# A nanobody against a Tremellomycetes acylphosphatase

The starting design is a nanobody that lies across the β-strands of its target, an acylphosphatase from Tremellomycetes. All structures and binding outcomes described here come from computation, and none has been measured.

Target sequence: MPHDTMELITFKVTGVVQGVSFRYYTQREALSLGLRGWCHNHPDESVEGVAVGDKDEIAQFTKYLHRGPKYAQVAHVDVVKVAQPSEAQIAEAMGEGSGDRQFEIRRWRG

Starting nanobody: QVQLVESGGGLVQVGGSLRLSCVVSGSILSLGVMGWYRQAPGKRREMVADITSSGRISYAGSVKGRFTISRDNAKKTSYLQMNNVKPEDTGVYYCRLLAASEYWGQGTQVTVSS

Co-folded model of the target and the binder:
């Protein structure tokens, strides 16, 4: 994809979203869309994360976040977007650890 | 490089009030979720309050009704107003920013004394 269509989002999903496999299905959706990133369960009972990829796939992913998996009750999705993120911004958002081509489920470590 | 600096900690009497501030400095393209966490000696760091970029607020049950989080995006600052403090509120208070990455401050000590 052309570099100028890339987007990076940070997201926070609130509602009944923990204990309903939200992170698992979020990972599956991200991988099916070719997105990189991560998500974790946050102590305030939300799901937070980061996704990087083409703007069209980010739009589809955001749509999924508003819906969630079968047993979730999504109340709100807060998204902060960076258009055309630099490689440094992407690297910072992904952090160290896994390969750059995957979407990870992480544990919040505080 | 993004830095978060807490201020406003110190000694406060039981039932008193204290206001903490957290200033975000450095180059940042957008502010995301801002929050406050605390850690008492020998305990894990626990969430106190969060406020999203849209202004949605969450509190830990132990502080609800006593503490208030707010933010001033123009000053890149979040605030934690602590009212009716209790001995169990003693600890190091850390601010958090979730933006393109997760950032933490170095902490400010709050000690509640009788």
């Amino acid at each position: 994809m052309p570099h100028d269509t890339m987007e990076l989002i940070t997201f926070k999903v609130t509602g009944v979203v923990q204990g309903v496999s939200f992170r698992y299905y979020t990972q599956r959706e991200a991988l099916s869309l070719g997105l990189r990133g991560w998500c974790h369960n946050h102590p305030d009972e939300s799901v937070e994360g980061v996704a990087v990829g083409d703007k069209d796939e980010i739009a589809q992913f955001t749509k999924y976040l508003h819906r969630g998996p079968k047993y979730a009750q999504v109340a709100h999705v807060d998204v902060v977007k960076v258009a055309q993120p630099s490689e440094a911004q992407i690297a910072e958002a992904m952090g160290e650890g896994s390969g750059d081509r995957q979407f990870e489920i992480r544990r919040w470590r505080g | 490089q993004v830095q978060l600096v807490e201020s406003g900690g110190g000694l406060v009497q039981v039932g008193g009030s204290l206001r903490l501030s957290c200033v975000v400095s450095g180059s940042i393209l957008s502010l995301g979720v801002m929050g406050w966490y605390r850690q008492a000696p020998g305990k894990r760091r626990e969430m106190v309050a969060d406020i999203t970029s849209s202004g949605r607020i969450s509190y830990a049950g132990s502080v609800k009704g006593r503490f208030t989080i707010s933010r001033d995006n123009a000053k890149k600052t979040s605030y934690l107003q602590m009212n009716n403090v209790k001995p169990e509120d003693t600890g190091v208070y850390y601010c958090r920013l979730l933006a393109a990455s997760e950032y933490w401050g170095q902490g400010t000590q709050v000690t509640v004394s009788s």

Numbering runs sequentially along each chain, without an antibody scheme, and residues belong to the nanobody unless assigned to the target. Centrally, D50 and R96 form salt bridges with target K12 and E48, while L98 and A99 contact target T10. CDR1 leans toward target V82, CDR2 engages target H76 and D78, and Y103 in CDR3 reaches helical target E92. Framework residues Y37, M47 and W104 meet the loops bearing target D44 and W108. Each variant is built on, and compared with, the best design so far, called the baseline.

## The strand around target V80

S53->A removes the hydroxyl from a CDR2 serine that grazes target V80. The variant is predicted to associate about as readily as the baseline, which is kept. A53 grazes the same valine, suggesting that the hydroxyl contributes little. Elsewhere, E102 loses a hydrogen bond to target W108.

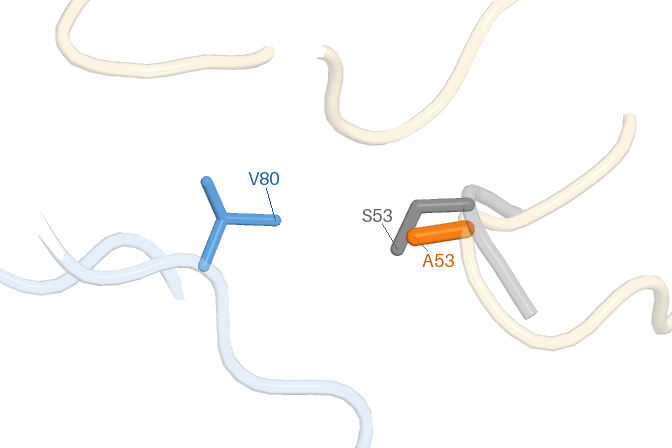
S53->A beside target V80, with the old side chain gray, the new one orange and target residues blue. The close-ups each come from a single predicted structure, whose polar contacts are dashed; the text follows the consensus of the predictions, so the two can differ.

S30->L and L31->P alter two CDR1 residues that brush target V80, with S30 also near target V82. Following these edits, the target is expected to be bound less well. No reliable pose emerges; proline may restrict the loop unfavorably, although the edits cannot be separated.

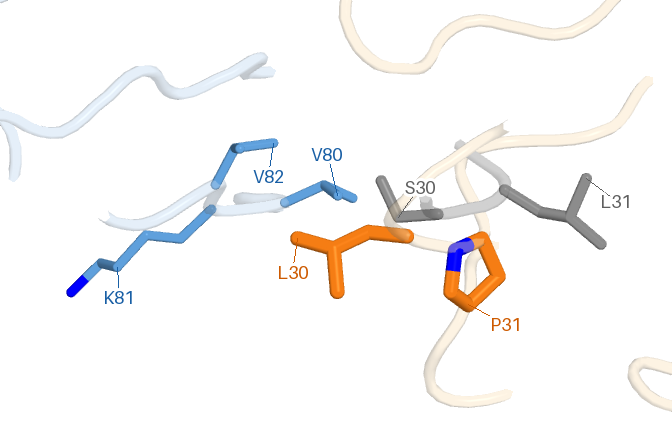
S30->L and L31->P with target V80, K81 and V82.

G32->F adds an aromatic ring where CDR1 only skims target V80. Swapped into the baseline, it leaves predicted binding about the same and is not retained. F32 packs against target T10, F11, K12 and D78 through V80, but V33 loses its packing on target K12 and T52 its hydrogen bond to target D78. Gains and losses may cancel.

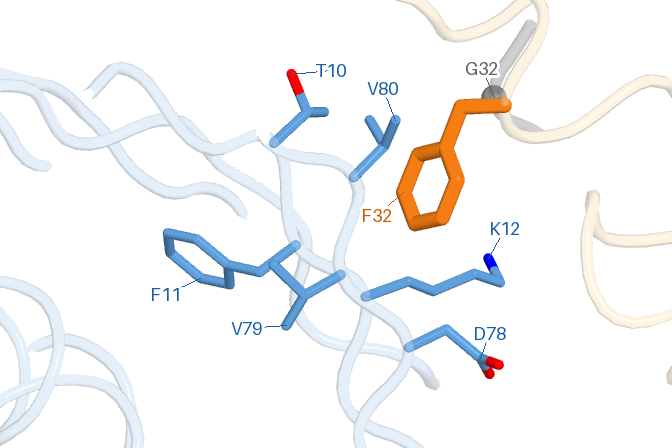
G32->F among target T10 to K12 and D78 to V80.

## The central sheet and its flanks

V33->D, R56->Y, A99->Q and A100->F come together. V33 rests on target K12, R56 bonds to target H76 and D78, the A99 backbone bonds to target T10, and A100 lies near target L8, T10, V50 and A93. Predicted affinity falls steeply, leaving no dependable pose. Crowding from the larger CDR3 side chains is one possible cause.

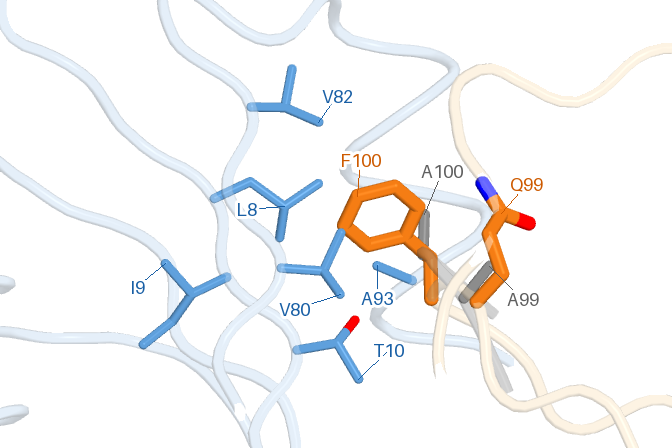
A100->F and A99->Q near target L8, T10, V82 and A93.

V33->R, T52->I, L98->Y and Y103->F replace two residues contacting target K12, a leucine lying on target T10 and E48, and a tyrosine bonded to target E92. Modeling suggests a large loss of affinity, and the binder cannot be placed with confidence. Arginine may repel target K12, and the hydroxyls that bonded to target D78 and E92 are gone.

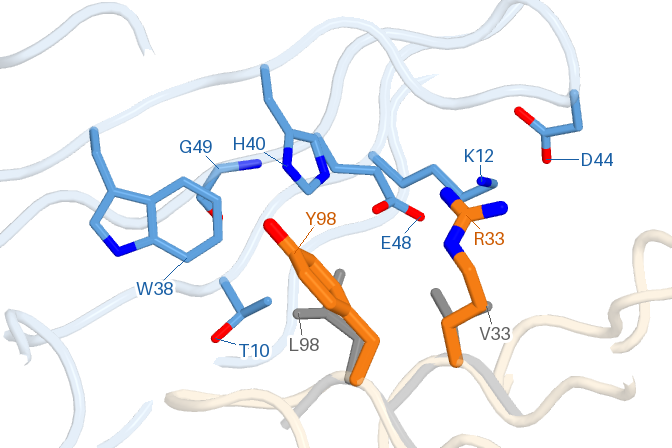
L98->Y and V33->R, overlaid on the baseline pose, near target T10, K12 and E48.

The next variant combines L29->Y, S53->P, R96->E and S101->G. L29 packs against target V82 and Q89, S53 grazes target V80, R96 bonds to target H42 and E48, and S101 touches target E92. It is predicted to associate far less readily, with an uncertain pose. Charge reversal is a plausible contributor, since E96 would face the acidic target E48.

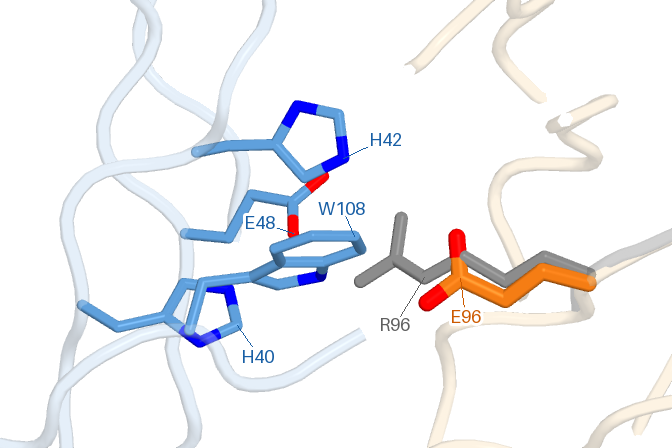
R96->E, overlaid on the baseline pose, with target H40, H42, E48 and W108.

R56->K and S58->N change the CDR2 arginine spanning target H76 and D78 and a serine close to target D44. With both in place, the target is predicted to be bound less well. K56 instead bonds to target T14, and N58 to target D44. S53 and S54 gain hydrogen bonds along the neighboring strand while T52 loses one, so the contacts offer no clear explanation.

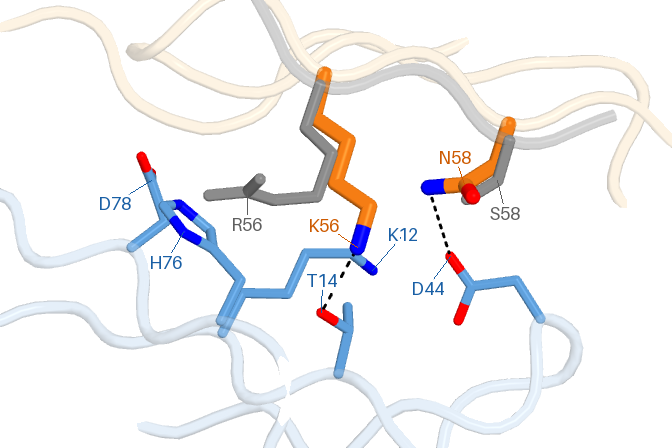
R56->K and S58->N with target T14, D44, H76 and D78.

L31->Y and S53->R enlarge residues bordering target V80, while L98->I and S101->P alter those touching target T10, E48 and E92. Introduced into the baseline, the set severely impairs predicted binding and yields no trustworthy pose. A β-branched residue and a proline so close together could distort CDR3.

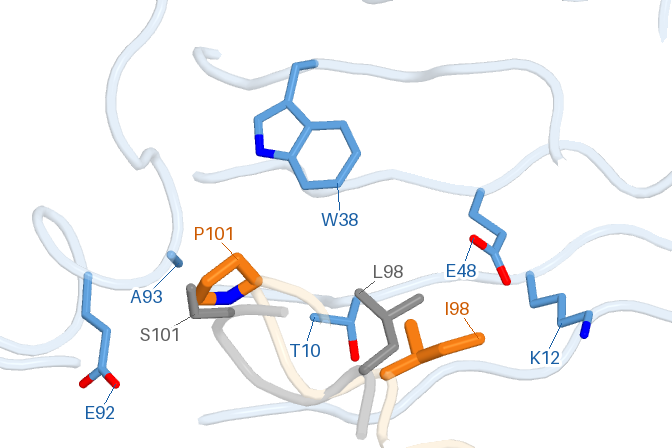
L98->I and S101->P near target T10, E48 and E92.

V33->R, L98->N, A100->V and E102->Y affect the packing on target K12, T10 and E48, a light contact near target L8, and the hydrogen bond to target W108. Computed affinity drops sharply, and the pose is unresolved. Arginine again sits by a target lysine, and asparagine probably replaces leucine's nonpolar surface poorly.

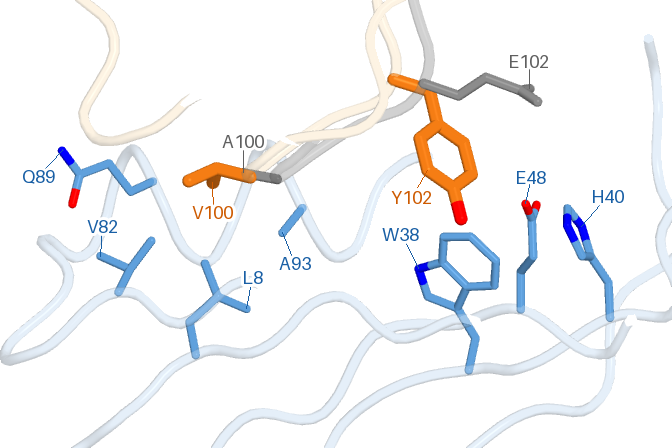
A100->V and E102->Y near target L8, W38, H40 and E48.

S30->Y, D50->H, R56->H and R96->W replace a serine near target V80 and the salt-bridge partners of target K12, D78 and E48. The model indicates that the binder loses much of its affinity and has no settled pose. Removing so much charge complementarity may be responsible, though no individual bridge is shown to be essential.

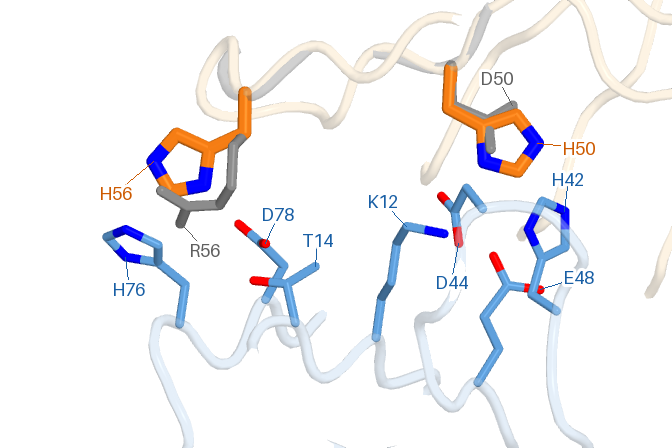
R56->H and D50->H, overlaid on the baseline pose, with target K12, H76 and D78.

## CDR1 and its neighbors

L29->F, V33->I, A99->Y and E102->F add bulk at residues touching target V82 and Q89, K12, T10 and W108, respectively. The variant is expected to associate about as readily as the baseline and is set aside. In a shifted pose, I33 keeps target K12, Y99 keeps the backbone bond and adds packing on target V80 and V82, and F102 meets target W38. F29 disengages and R96, L98 and W104 shed contacts, perhaps offsetting the gains.

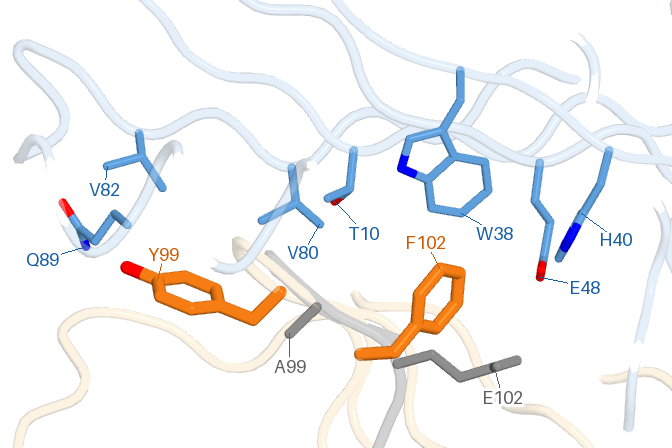
E102->F and A99->Y with target T10, W38, V80 and V82.

L29->I, L31->H, G32->L and S53->N change the leucine on target V82 and Q89 and three residues that only brush target V80. Following these edits, the target is predicted to be bound better, and the variant becomes the baseline. I29 preserves the old contacts and H31 makes no lasting one. L32 packs against target T10, F11 and D78 through V80, N53 against target V80, and I28 against target Q89, although T52 loses its bond to target D78. Fuller coverage of the sheet probably helps, but the credit is shared.

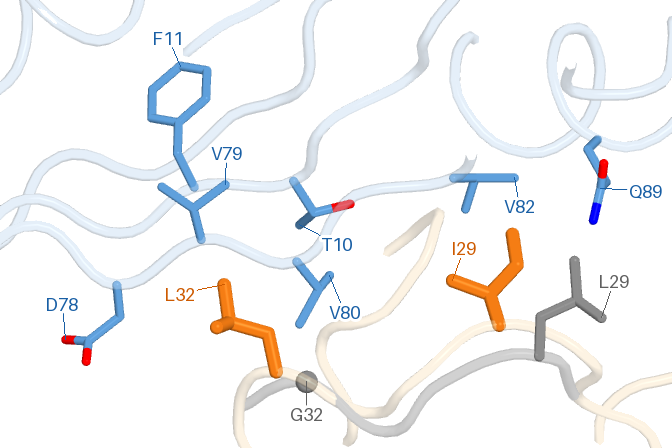
G32->L and L29->I with target T10, F11, V80, V82 and Q89.

V33->I lengthens a residue that now only grazes target K12. Placed alone in the new baseline, it impairs predicted binding and is dropped. I33 does pack against the lysine, so the contacts do not explain the loss. Isoleucine appeared earlier without net cost, suggesting that its effect depends on its neighbors.

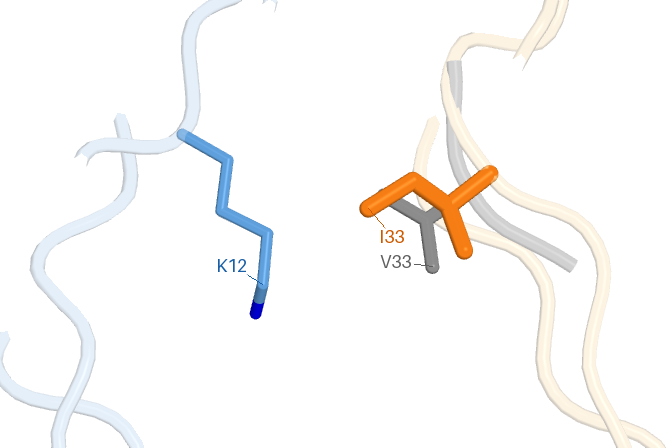
V33->I beside target K12.

I28->V, S54->K, R56->K and L98->P alter residues touching, in order, target Q89, D78, the H76 and D78 pair, and the T10 and E48 pair. Predicted affinity falls a long way, without a credible pose. Proline could both remove the leucine's packing and disturb the adjacent A99 backbone bond.

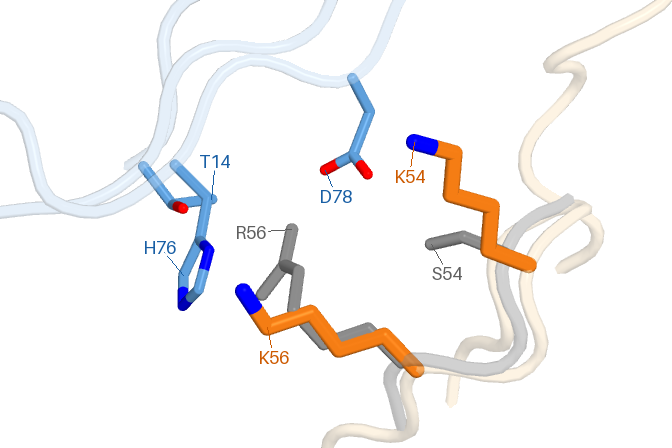
S54->K and R56->K, overlaid on the baseline pose, with target T14, H76 and D78.

N53->S restores the original serine where asparagine packs against target V80. Modeling suggests that the binder loses affinity, so N53 stays. S53 merely grazes the valine, and renewed M47 packing on target D44 does not compensate. This reversion isolates a contribution from asparagine, plausibly because it reaches farther than serine or alanine.

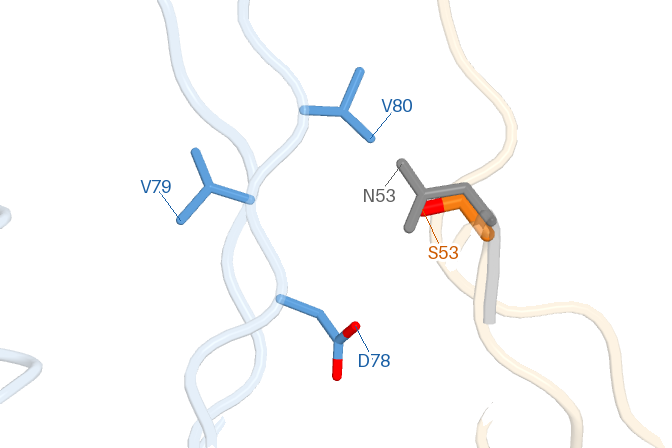
N53->S beside target D78, V79 and V80.

## CDR3 and the rim of the site

I28->F, R96->S, S101->G and Y103->T change the contact with target Q89, the salt bridge to target E48 and both residues facing target E92. The variant is predicted to associate much less readily, and its placement is unreliable. Serine and threonine are probably too short to reach the glutamates engaged by R96 and Y103.

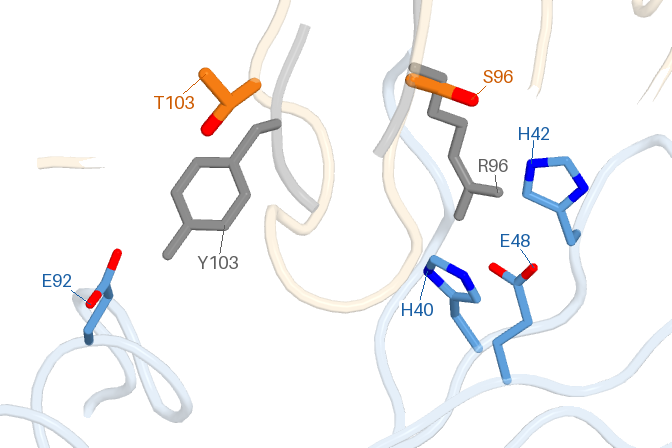
R96->S and Y103->T, overlaid on the baseline pose, with target H42, E48 and E92.

S101->E and Y103->S focus on target E92, which S101 skims and Y103 both packs against and hydrogen-bonds. After these edits, the target is expected to be bound far less well, again without a firm pose. Repulsion between the glutamates, loss of the tyrosine, or both could account for this.

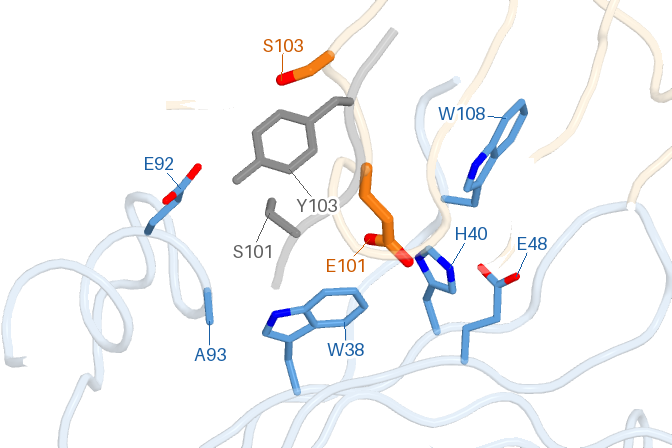
S101->E and Y103->S, overlaid on the baseline pose, near target E92 and A93.

E102->Q neutralizes a residue that packs against and bonds to target W108 but lies close to the like-charged target E48. Swapped into the baseline, it boosts predicted binding and is carried forward. Q102 only brushes target H40, W108 and R109. R96 gains packing on target W108, while it and Y37 lose packing on target H42. Relief of repulsion may outweigh the lost contacts.

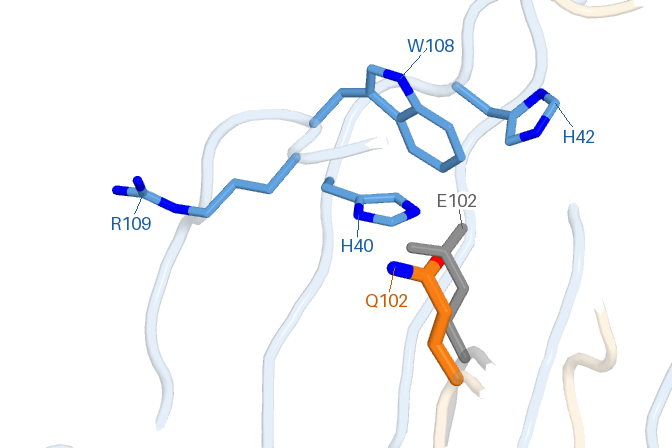
E102->Q with target H40, H42, W108 and R109.

R56->G removes the side chain contacting target T14, H76 and D78, while S101->A removes a hydroxyl from a residue packed against target E92. Predicted affinity rises, and both edits are kept. G56 makes no persistent contact, A101 still packs against target E92, S54 bonds to target H76, and V33 regains packing on target K12. Neither edit is isolated, but the R56 salt bridge appears dispensable in this setting.

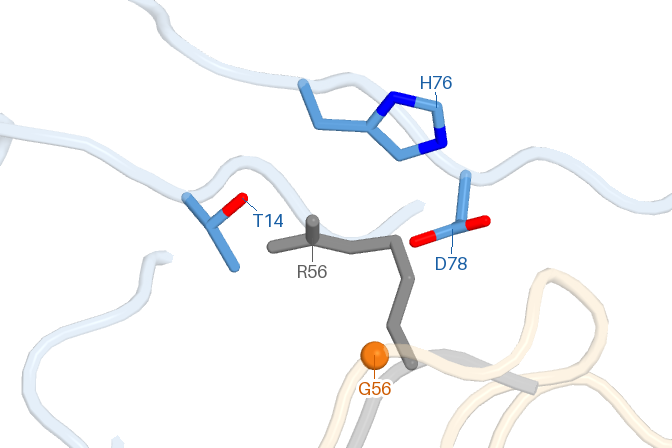
R56->G with target T14, H76 and D78.

## What the target asks of a binder

This last variant is the best overall. It carries L29->I, L31->H, G32->L, S53->N, R56->G, S101->A and E102->Q, has a confidently modeled interface, and is predicted to bind far better than the starting design.

Final nanobody: QVQLVESGGGLVQVGGSLRLSCVVSGSIISHLVMGWYRQAPGKRREMVADITNSGGISYAGSVKGRFTISRDNAKKTSYLQMNNVKPEDTGVYYCRLLAAAQYWGQGTQVTVSS

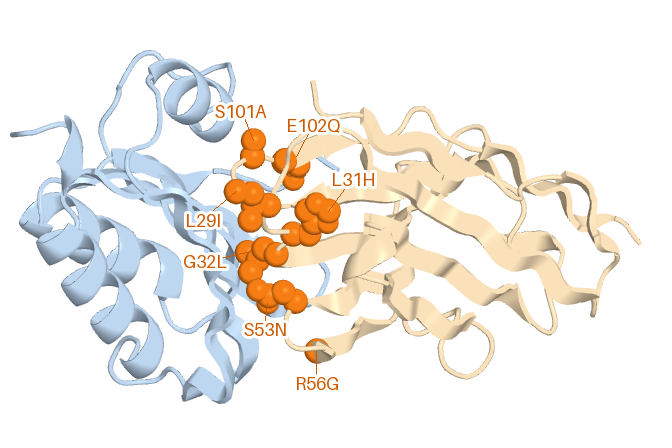
The final complex, with the target pale blue, the nanobody pale orange and side chains that differ from the start as orange spheres.

The predictions favor a binder that covers the sheet and matches its central charges. The interface rests on acidic D50 opposite target K12, basic R96 opposite target E48, aliphatic L32 and L98 around target T10, and the A99 backbone bond. Y103 supplies a ring and hydroxyl to target E92, small polar T52 and S54 bond to target D78, and aromatic Y37 and W104 meet target W108. Most of this support comes from contacts and grouped edits, so individual contributions remain uncertain.

Single edits give firmer guidance: the models prefer valine to isoleucine at 33, neutral glutamine to glutamate at 102, and asparagine to serine at 53, although N53 is not among the final pose's main contacts. Small residues at 56 and 101 suit the site in combination. The predictions argue against like charges facing target K12, E48 or E92, prolines in the contacting loops, and combinations that replace R96, L98 or Y103. Added bulk alone is no guarantee, since extra contacts repeatedly leave predicted binding unimproved.